# Editing a nanobody against a HicB family antitoxin

The target was a type II toxin-antitoxin system HicB family antitoxin from Actinomycetota, possibly just one domain of it.

Target sequence: MTEYTIVIEEAGTNLAGYVIGLDGVITTGNTVDQVIENMREAIPFHLEGMGLHGDQRPRALPIVKTIQIAS

Starting nanobody, numbered sequentially like the target: QVQLVESGGGLVQAGGSLRLSCAASGATFSDEYMTWFRQAPGKEREFVAAVRGSRYALTYLPSVKGRFTISRDNAKNTVYLQMSSLKPEDTAVYYCGGEEKGKPINEEEYKYWGQGTQVTVSS

Folding the sequences together gives this model.
């Protein structure tokens, strides 16, 4: 089981997701759960297309923080 | 009968742009990936980009991400590859591949292939 960090943002009328540390995979959906479910399919497809099978090791999980800046 | 026809290739200088098209007939691919591959002389066929319409997903070869955009027009049953910032290493025959709805059982995952379109990027 390999973990991936997904970033999901608003994309006009729906949501879009991308993977930190894995360039080239983008999914959309109307809900966060849809974006994630589409990622469960798209990530393996991408890796297969790149010739990267399940024995590769991803880099360490990123550290994600939120900070506030006075406006 | 399913047919895929690529077009839009040509000769372009480095830094230039091209838009490739893949027109599909005889079947819909709305629930499957439609994929662009490329093959340079003396090299193996290489994955470039794919799009899945019903479960919107895009995937790109990292070396083309940000330069190439795959898109799909379901009304025209056509897939596009917009290529920009082209480099001599992008020179290849570009192929469009697709599966019919309902995954094939045999080893030929991309059952249908176009004839290819030549892209040549001069330095």
């Amino acid at each position: 089981m390999t973990e991936y960090t997904i970033v999901i943002e608003e994309a006009g009328t729906n949501l879009a997701g991308y993977v930190i540390g894995l360039d080239g995979v983008i999914t959309t959906g109307n809900t966060v759960d849809q974006v994630i479910e589409n990622m469960r399919e798209a990530i393996p497809f991408h890796l297969e297309g790149m010739g990267l099978h399940g024995d590769q090791r991803p880099r360490a999980l990123p550290i994600v923080k939120t900070i506030q800046i006075a406006s | 009968q399913v047919q895929l026809v690529e077009s839009g290739g040509g000769l372009v200088q480095a830094g230039g742009s091209l838009r490739l098209s893949c027109a599909a007939s005889g079947a819909t691919f709305s629930d499957e990936y439609m994929t662009w591959f490329r093959q340079a002389p003396g090299k193996e066929r290489e994955f470039v980009a794919a799009v899945r319409g019903s479960r919107y997903a895009l995937t790109y070869l990292p070396s083309v991400k940000g330069r190439f955009t795959i898109s799909r027009d379901n009304a025209k049953n056509t897939v596009y590859l917009q290529m920009s910032s082209l480099k001599p290493e992008d020179t290849a025959v570009y192929y469009c591949g697709g599966e019919e709805k309902g995954k094939p059982i045999n080893e030929e995952e991309y059952k249908y292939w176009g004839q290819g379109t030549q892209v040549t990027v001069s330095s």

All structures and changes in binding described here were predicted, not measured.

## T35W and R52Y

In the T35W, R52Y variant, the predicted interaction with the target was weakened, and no reliable pose emerged. Thr35 in CDR1 had grazed target Phe45, while Arg52 in CDR2 had formed a salt bridge with target Glu41. Tyrosine cannot supply that charge, and tryptophan may have been too bulky, so either edit could have been responsible.

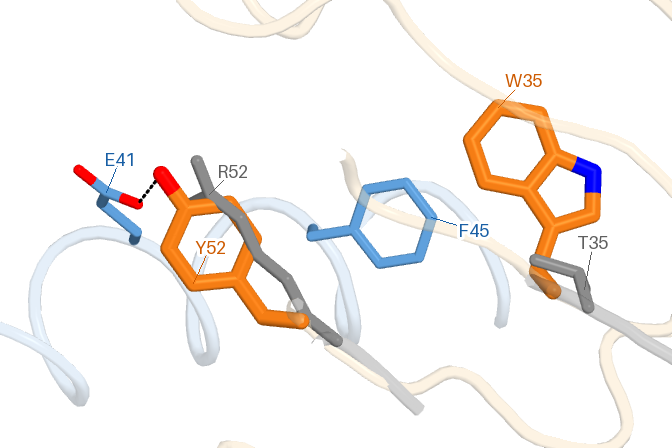
R52Y and T35W near target Glu41 and Phe45, with old side chains gray, new ones orange and target residues blue. Throughout, dashed lines are the polar contacts of just the one model drawn; the text goes by what most predictions agree on, which may be fewer bonds.

## Y33H, A57L and L58M

From what the model said, Y33H, A57L and L58M together likely diminished binding. In CDR1, Tyr33 had hydrogen-bonded to target Glu41 and rested against Phe45. In CDR2, Ala57 had lightly touched the target, and Leu58 had paired with its Ile26 backbone. Histidine may have lacked tyrosine's reach, but without a dependable pose the edits could not be separated.

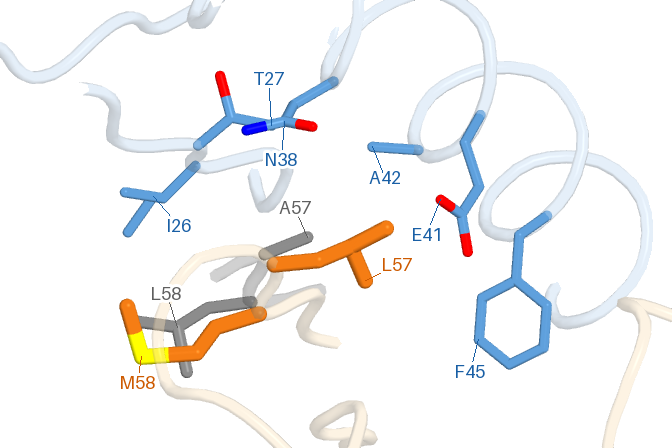
A57L and L58M with target Ile26, Thr27, Asn38, Glu41, Ala42 and Phe45.

## Y33E

Following Y33E, the binder was expected to hold the target less tightly. Its placement became uncertain. This single edit removed the ring beside target Phe45 and probably brought a negative charge toward the already negative Glu41.

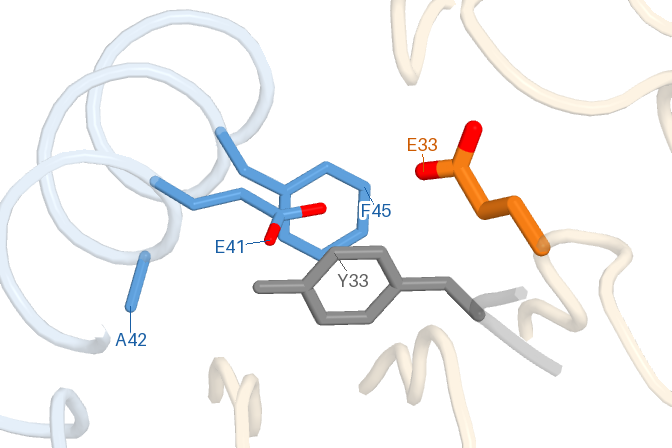
Y33E beside target Glu41, Ala42 and Phe45.

## R52H, Y56L and T59Q

With R52H, Y56L and T59Q, all in CDR2, the modelled interaction weakened. Tyr56 had lain against target Thr28, and Thr59 had touched Phe45 and hydrogen-bonded to His46. No clear pose showed what survived, though the short, mostly neutral histidine was an unlikely substitute for Arg52 in its salt bridge.

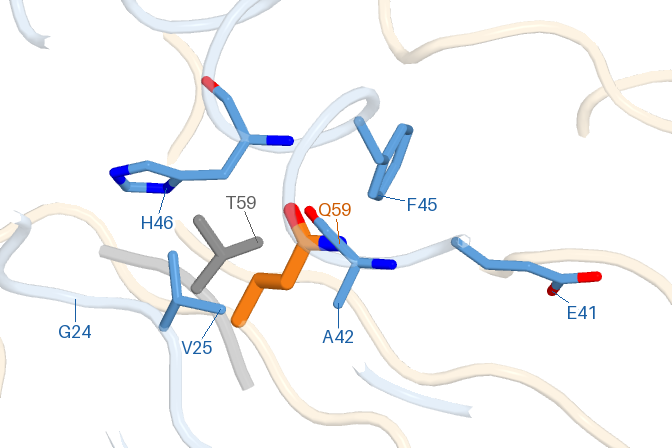
T59Q with target Gly24, Val25, Glu41, Ala42, Phe45 and His46.

## Y33I and L58V

The model suggested that Y33I with L58V reduced binding, and it could not settle on a pose. Valine could in principle keep the backbone bond to target Ile26. Isoleucine, though hydrophobic, offered nothing to replace Tyr33's hydrogen bond to target Glu41.

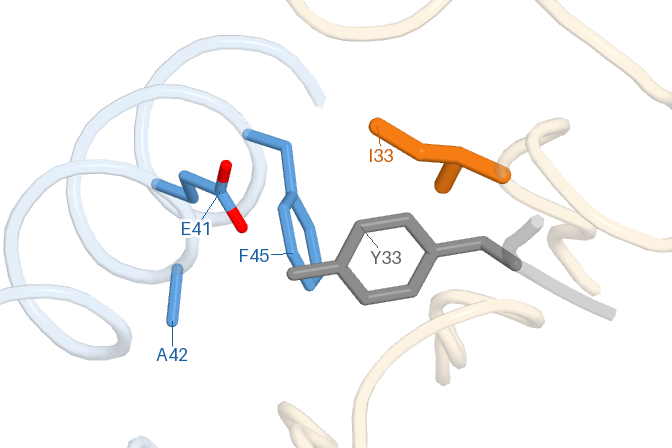
Y33I near target Glu41, Ala42 and Phe45.

## Y33D and E109Q

After Y33D and E109Q, looser binding was predicted, with no trustworthy pose. Glu109 in CDR3 had made no lasting contact, so suspicion fell on the aspartate, another acid in place of the ring facing target Glu41.

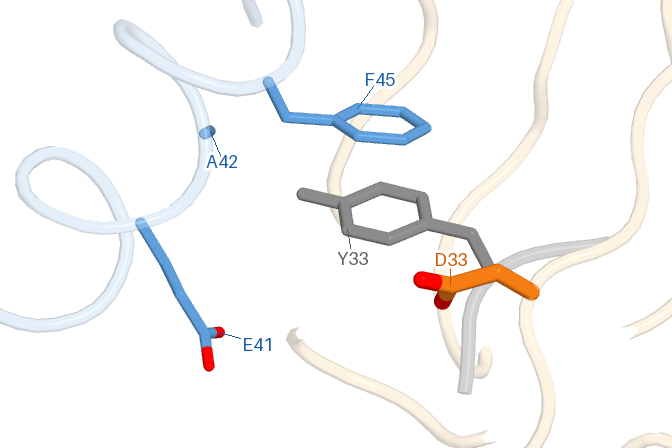
Y33D alongside target Glu41, Ala42 and Phe45.

## Y33K

In the Y33K variant, the computed interaction was weakened and the pose unresolved. Lysine might have paired with target Glu41, but a complementary charge was apparently not enough. The binder seemed to need tyrosine's flat ring against target Phe45, its hydroxyl, or both.

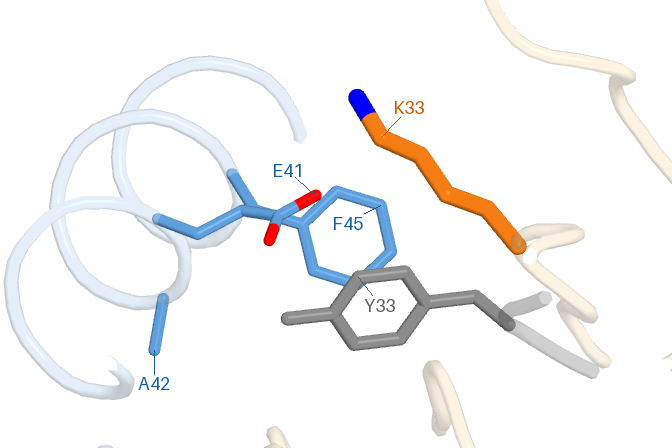
Y33K with target Glu41, Ala42 and Phe45.

## Y33S, T35V and L58E

According to the model, Y33S, T35V and L58E likely lowered binding. No convincing pose was found. Serine kept a hydroxyl but probably could not reach target Glu41, and glutamate put a charge near the target's hydrophobic Ile26. Valine resembled threonine in size, but its own effect was unknown.

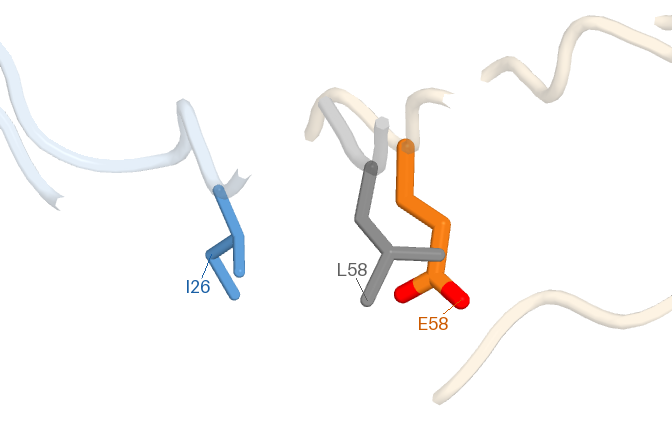
L58E next to target Ile26.

## Y33F, R52K and T59N

Following Y33F, R52K and T59N, the binder was expected to bind less tightly and could not be placed reliably. These conservative edits kept a ring, a positive charge and a polar group. Yet they removed the hydroxyl and guanidinium that had met target Glu41, so exact geometry may have mattered, there or at target His46.

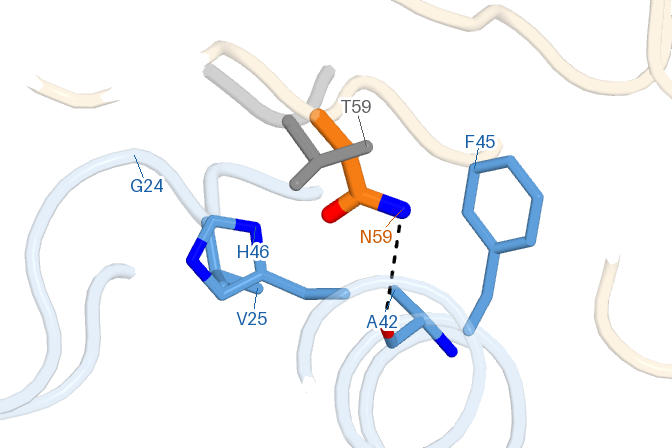
T59N with target Gly24, Val25, Ala42, Phe45 and His46.

## Y56G and P104R

In the Y56G, P104R variant, the predicted interaction was strengthened, and this became the working design. Gly56 lost tyrosine's packing against target Thr28 but kept the backbone hydrogen bond, which needs no side chain. In CDR3, Pro104 had made no stable contact, whereas Arg104 brushed target Pro44, Phe45 and Glu48. A more flexible CDR2 or a positive charge near Glu48 could have helped.

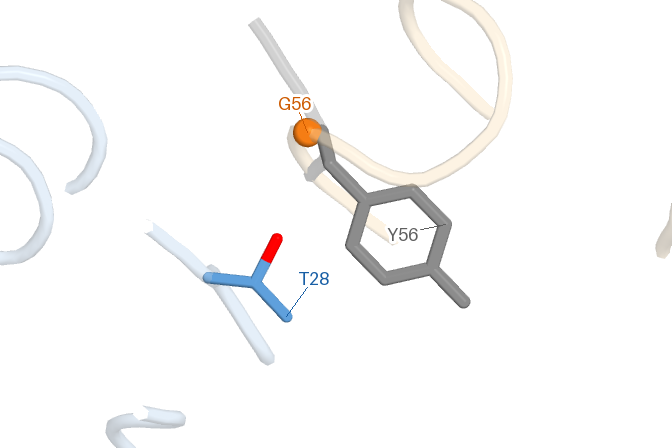
Y56G beside target Thr28.

## Y33F, T59M and R104E

From the model's account, Y33F, T59M and R104E likely diminished binding greatly, leaving no credible pose. Phenylalanine could not hydrogen-bond to target Glu41, and methionine lacked the hydroxyl of Thr59, which had bonded to target His46 and the Gly24 backbone. Glutamate also reversed the charge near target Glu48. These costs may have added up.

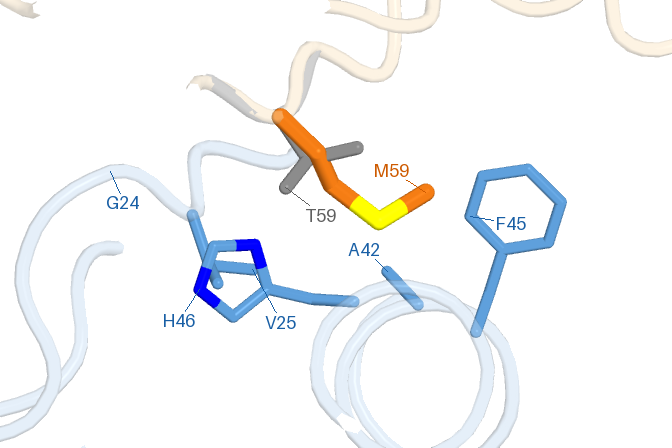
T59M, with the variant laid onto the earlier design's pose, near target Gly24, Val25, Ala42, Phe45 and His46.

## R52A and I105P

With R52A and I105P, a weaker hold on the target was expected, and the pose was uncertain. Ile105 in CDR3 had only skimmed target Glu48. Alanine removed Arg52's salt bridge to target Glu41, which seemed the likelier cost, although proline also restricts a loop.

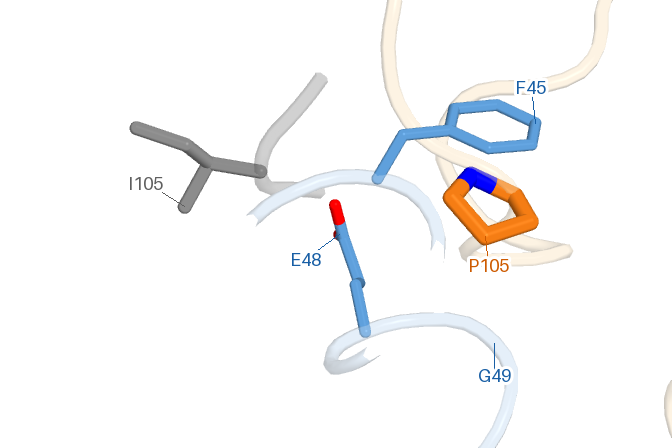
I105P, with the variant laid onto the earlier design's pose, near target Phe45, Glu48 and Gly49.

## A57I

In the A57I variant, the modelled interaction grew stronger, and the edit joined the working design. Alanine had only just reached target Ile26, Thr27 and Ala42. Isoleucine nestled against Asn38, Glu41 and Ala42 on the target's helix, presumably filling spare room.

Its neighbors adjusted too. Binder Arg55 gained a hydrogen bond to target Asn38 and a salt bridge to Glu41, and binder Leu58 settled against target Ile26. Binder Glu109 was no longer close to the like-charged target Glu48. In exchange, Thr59 lost its packing with target Phe45 and its hydrogen bond to His46.

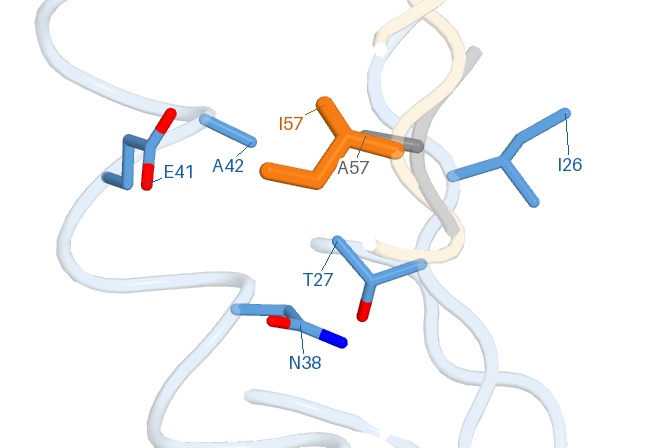
A57I among target Ile26, Thr27, Asn38, Glu41 and Ala42.

## Y33D, E99Q and E108I

The model indicated that Y33D, E99Q and E108I sharply reduced binding, and it gave no firm pose. In CDR3, Glu99 had been at the edge of target Phe45, and Glu108 had made no persistent contact. Swapping Tyr33 for an acid near target Glu41 was again the most plausible cause, though not an isolated one.

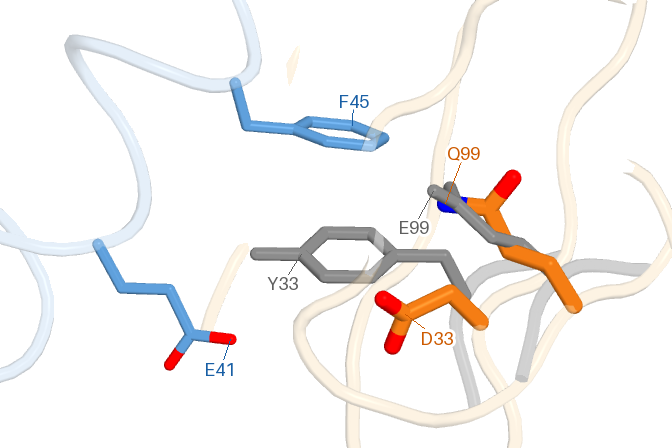
Y33D and E99Q near target Glu41 and Phe45.

## G53T, E99L and I105P

Following G53T, E99L and I105P, the binder was predicted to bind more tightly, and all three edits entered the working design. Position 53 in CDR2 had no regular target contact before or after. Leu99 replaced a charge with a hydrophobic side chain that pressed against target Phe45, and Pro105 lay against Phe45, Glu48 and Gly49. Framework Phe47 also reached target Phe45, while Arg55 traded its hydrogen bond to target Asn38 for packing.

Better burial of Phe45 was a reasonable explanation, though no single edit could be credited. Proline's presence here also suggested that R52A had caused the earlier loss.

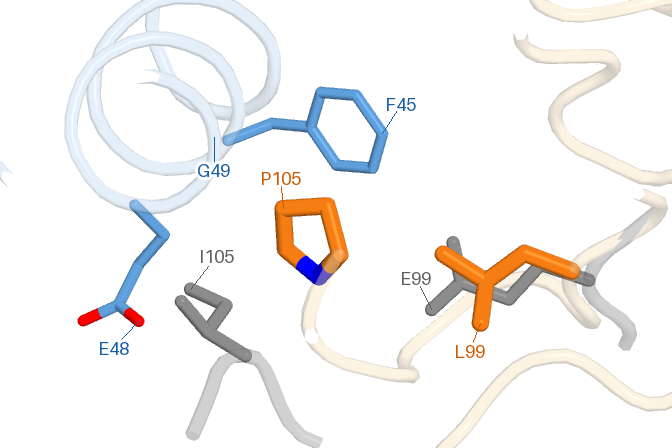
I105P and E99L, with the old binder laid onto the new pose, near target Phe45, Glu48 and Gly49.

## T59R

In the T59R variant, the predicted interaction was roughly preserved, and the working design kept threonine. Thr59 had by now regained contact with target Phe45 and also touched His46. Arginine did both and added a hydrogen bond to His46, while framework Pro62 met target Asp23. However, Tyr33 lost packing with target Glu41, and binder Phe47 with target Phe45 and Gly49, so gains and losses may have cancelled.

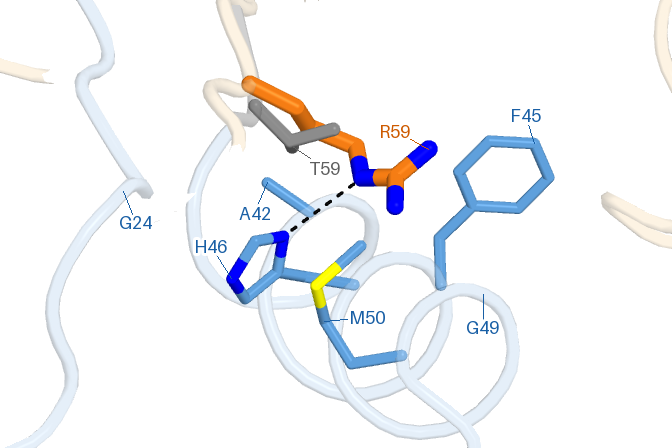
T59R with target Gly24, Ala42, Phe45, His46, Gly49 and Met50.

## The final design

The best design carried G53T, Y56G, A57I, E99L, P104R and I105P. It had a confidently modelled interface and was predicted to bind far better than the starting nanobody.

Final sequence: QVQLVESGGGLVQAGGSLRLSCAASGATFSDEYMTWFRQAPGKEREFVAAVRTSRGILTYLPSVKGRFTISRDNAKNTVYLQMSSLKPEDTAVYYCGGLEKGKRPNEEEYKYWGQGTQVTVSS

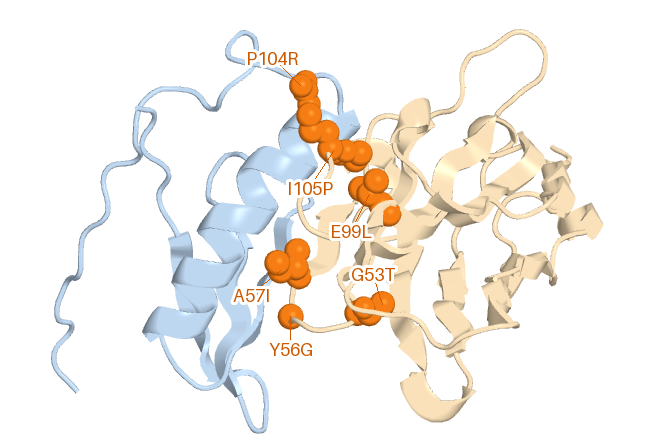
The final complex, with the target pale blue, the binder pale orange and side chains that differ from the start as orange spheres.

## What this target wants from a binder

The predictions favored nonpolar cover for the target's helical face. Binder Tyr33, Phe47, Ala50, Thr59, Leu99 and Pro105 surrounded target Phe45, and framework Phe47 and Leu61 covered target Met50. Isoleucine at binder position 57, against target Asn38, Glu41 and Ala42, was the only gain traced to a single edit.

They also favored polar and positive partners for the target's acids. Target Glu41 took a hydrogen bond from Tyr33 and salt bridges from Arg52 and Arg55, while target Glu48 ended in a salt bridge with Arg104. Along the target's strand and adjoining loop, the backbones of binder Gly56, Leu58 and Tyr60 bonded to Thr28, Ile26 and Gly24 respectively. Position 56 needed no side chain for this, and nearby position 59 accepted threonine or arginine.

The predictions argued against replacing Tyr33 or Arg52. Every variant that did so fared worse, although only Tyr33 was changed on its own. Acidic side chains facing target Glu41 or Glu48 also looked best avoided.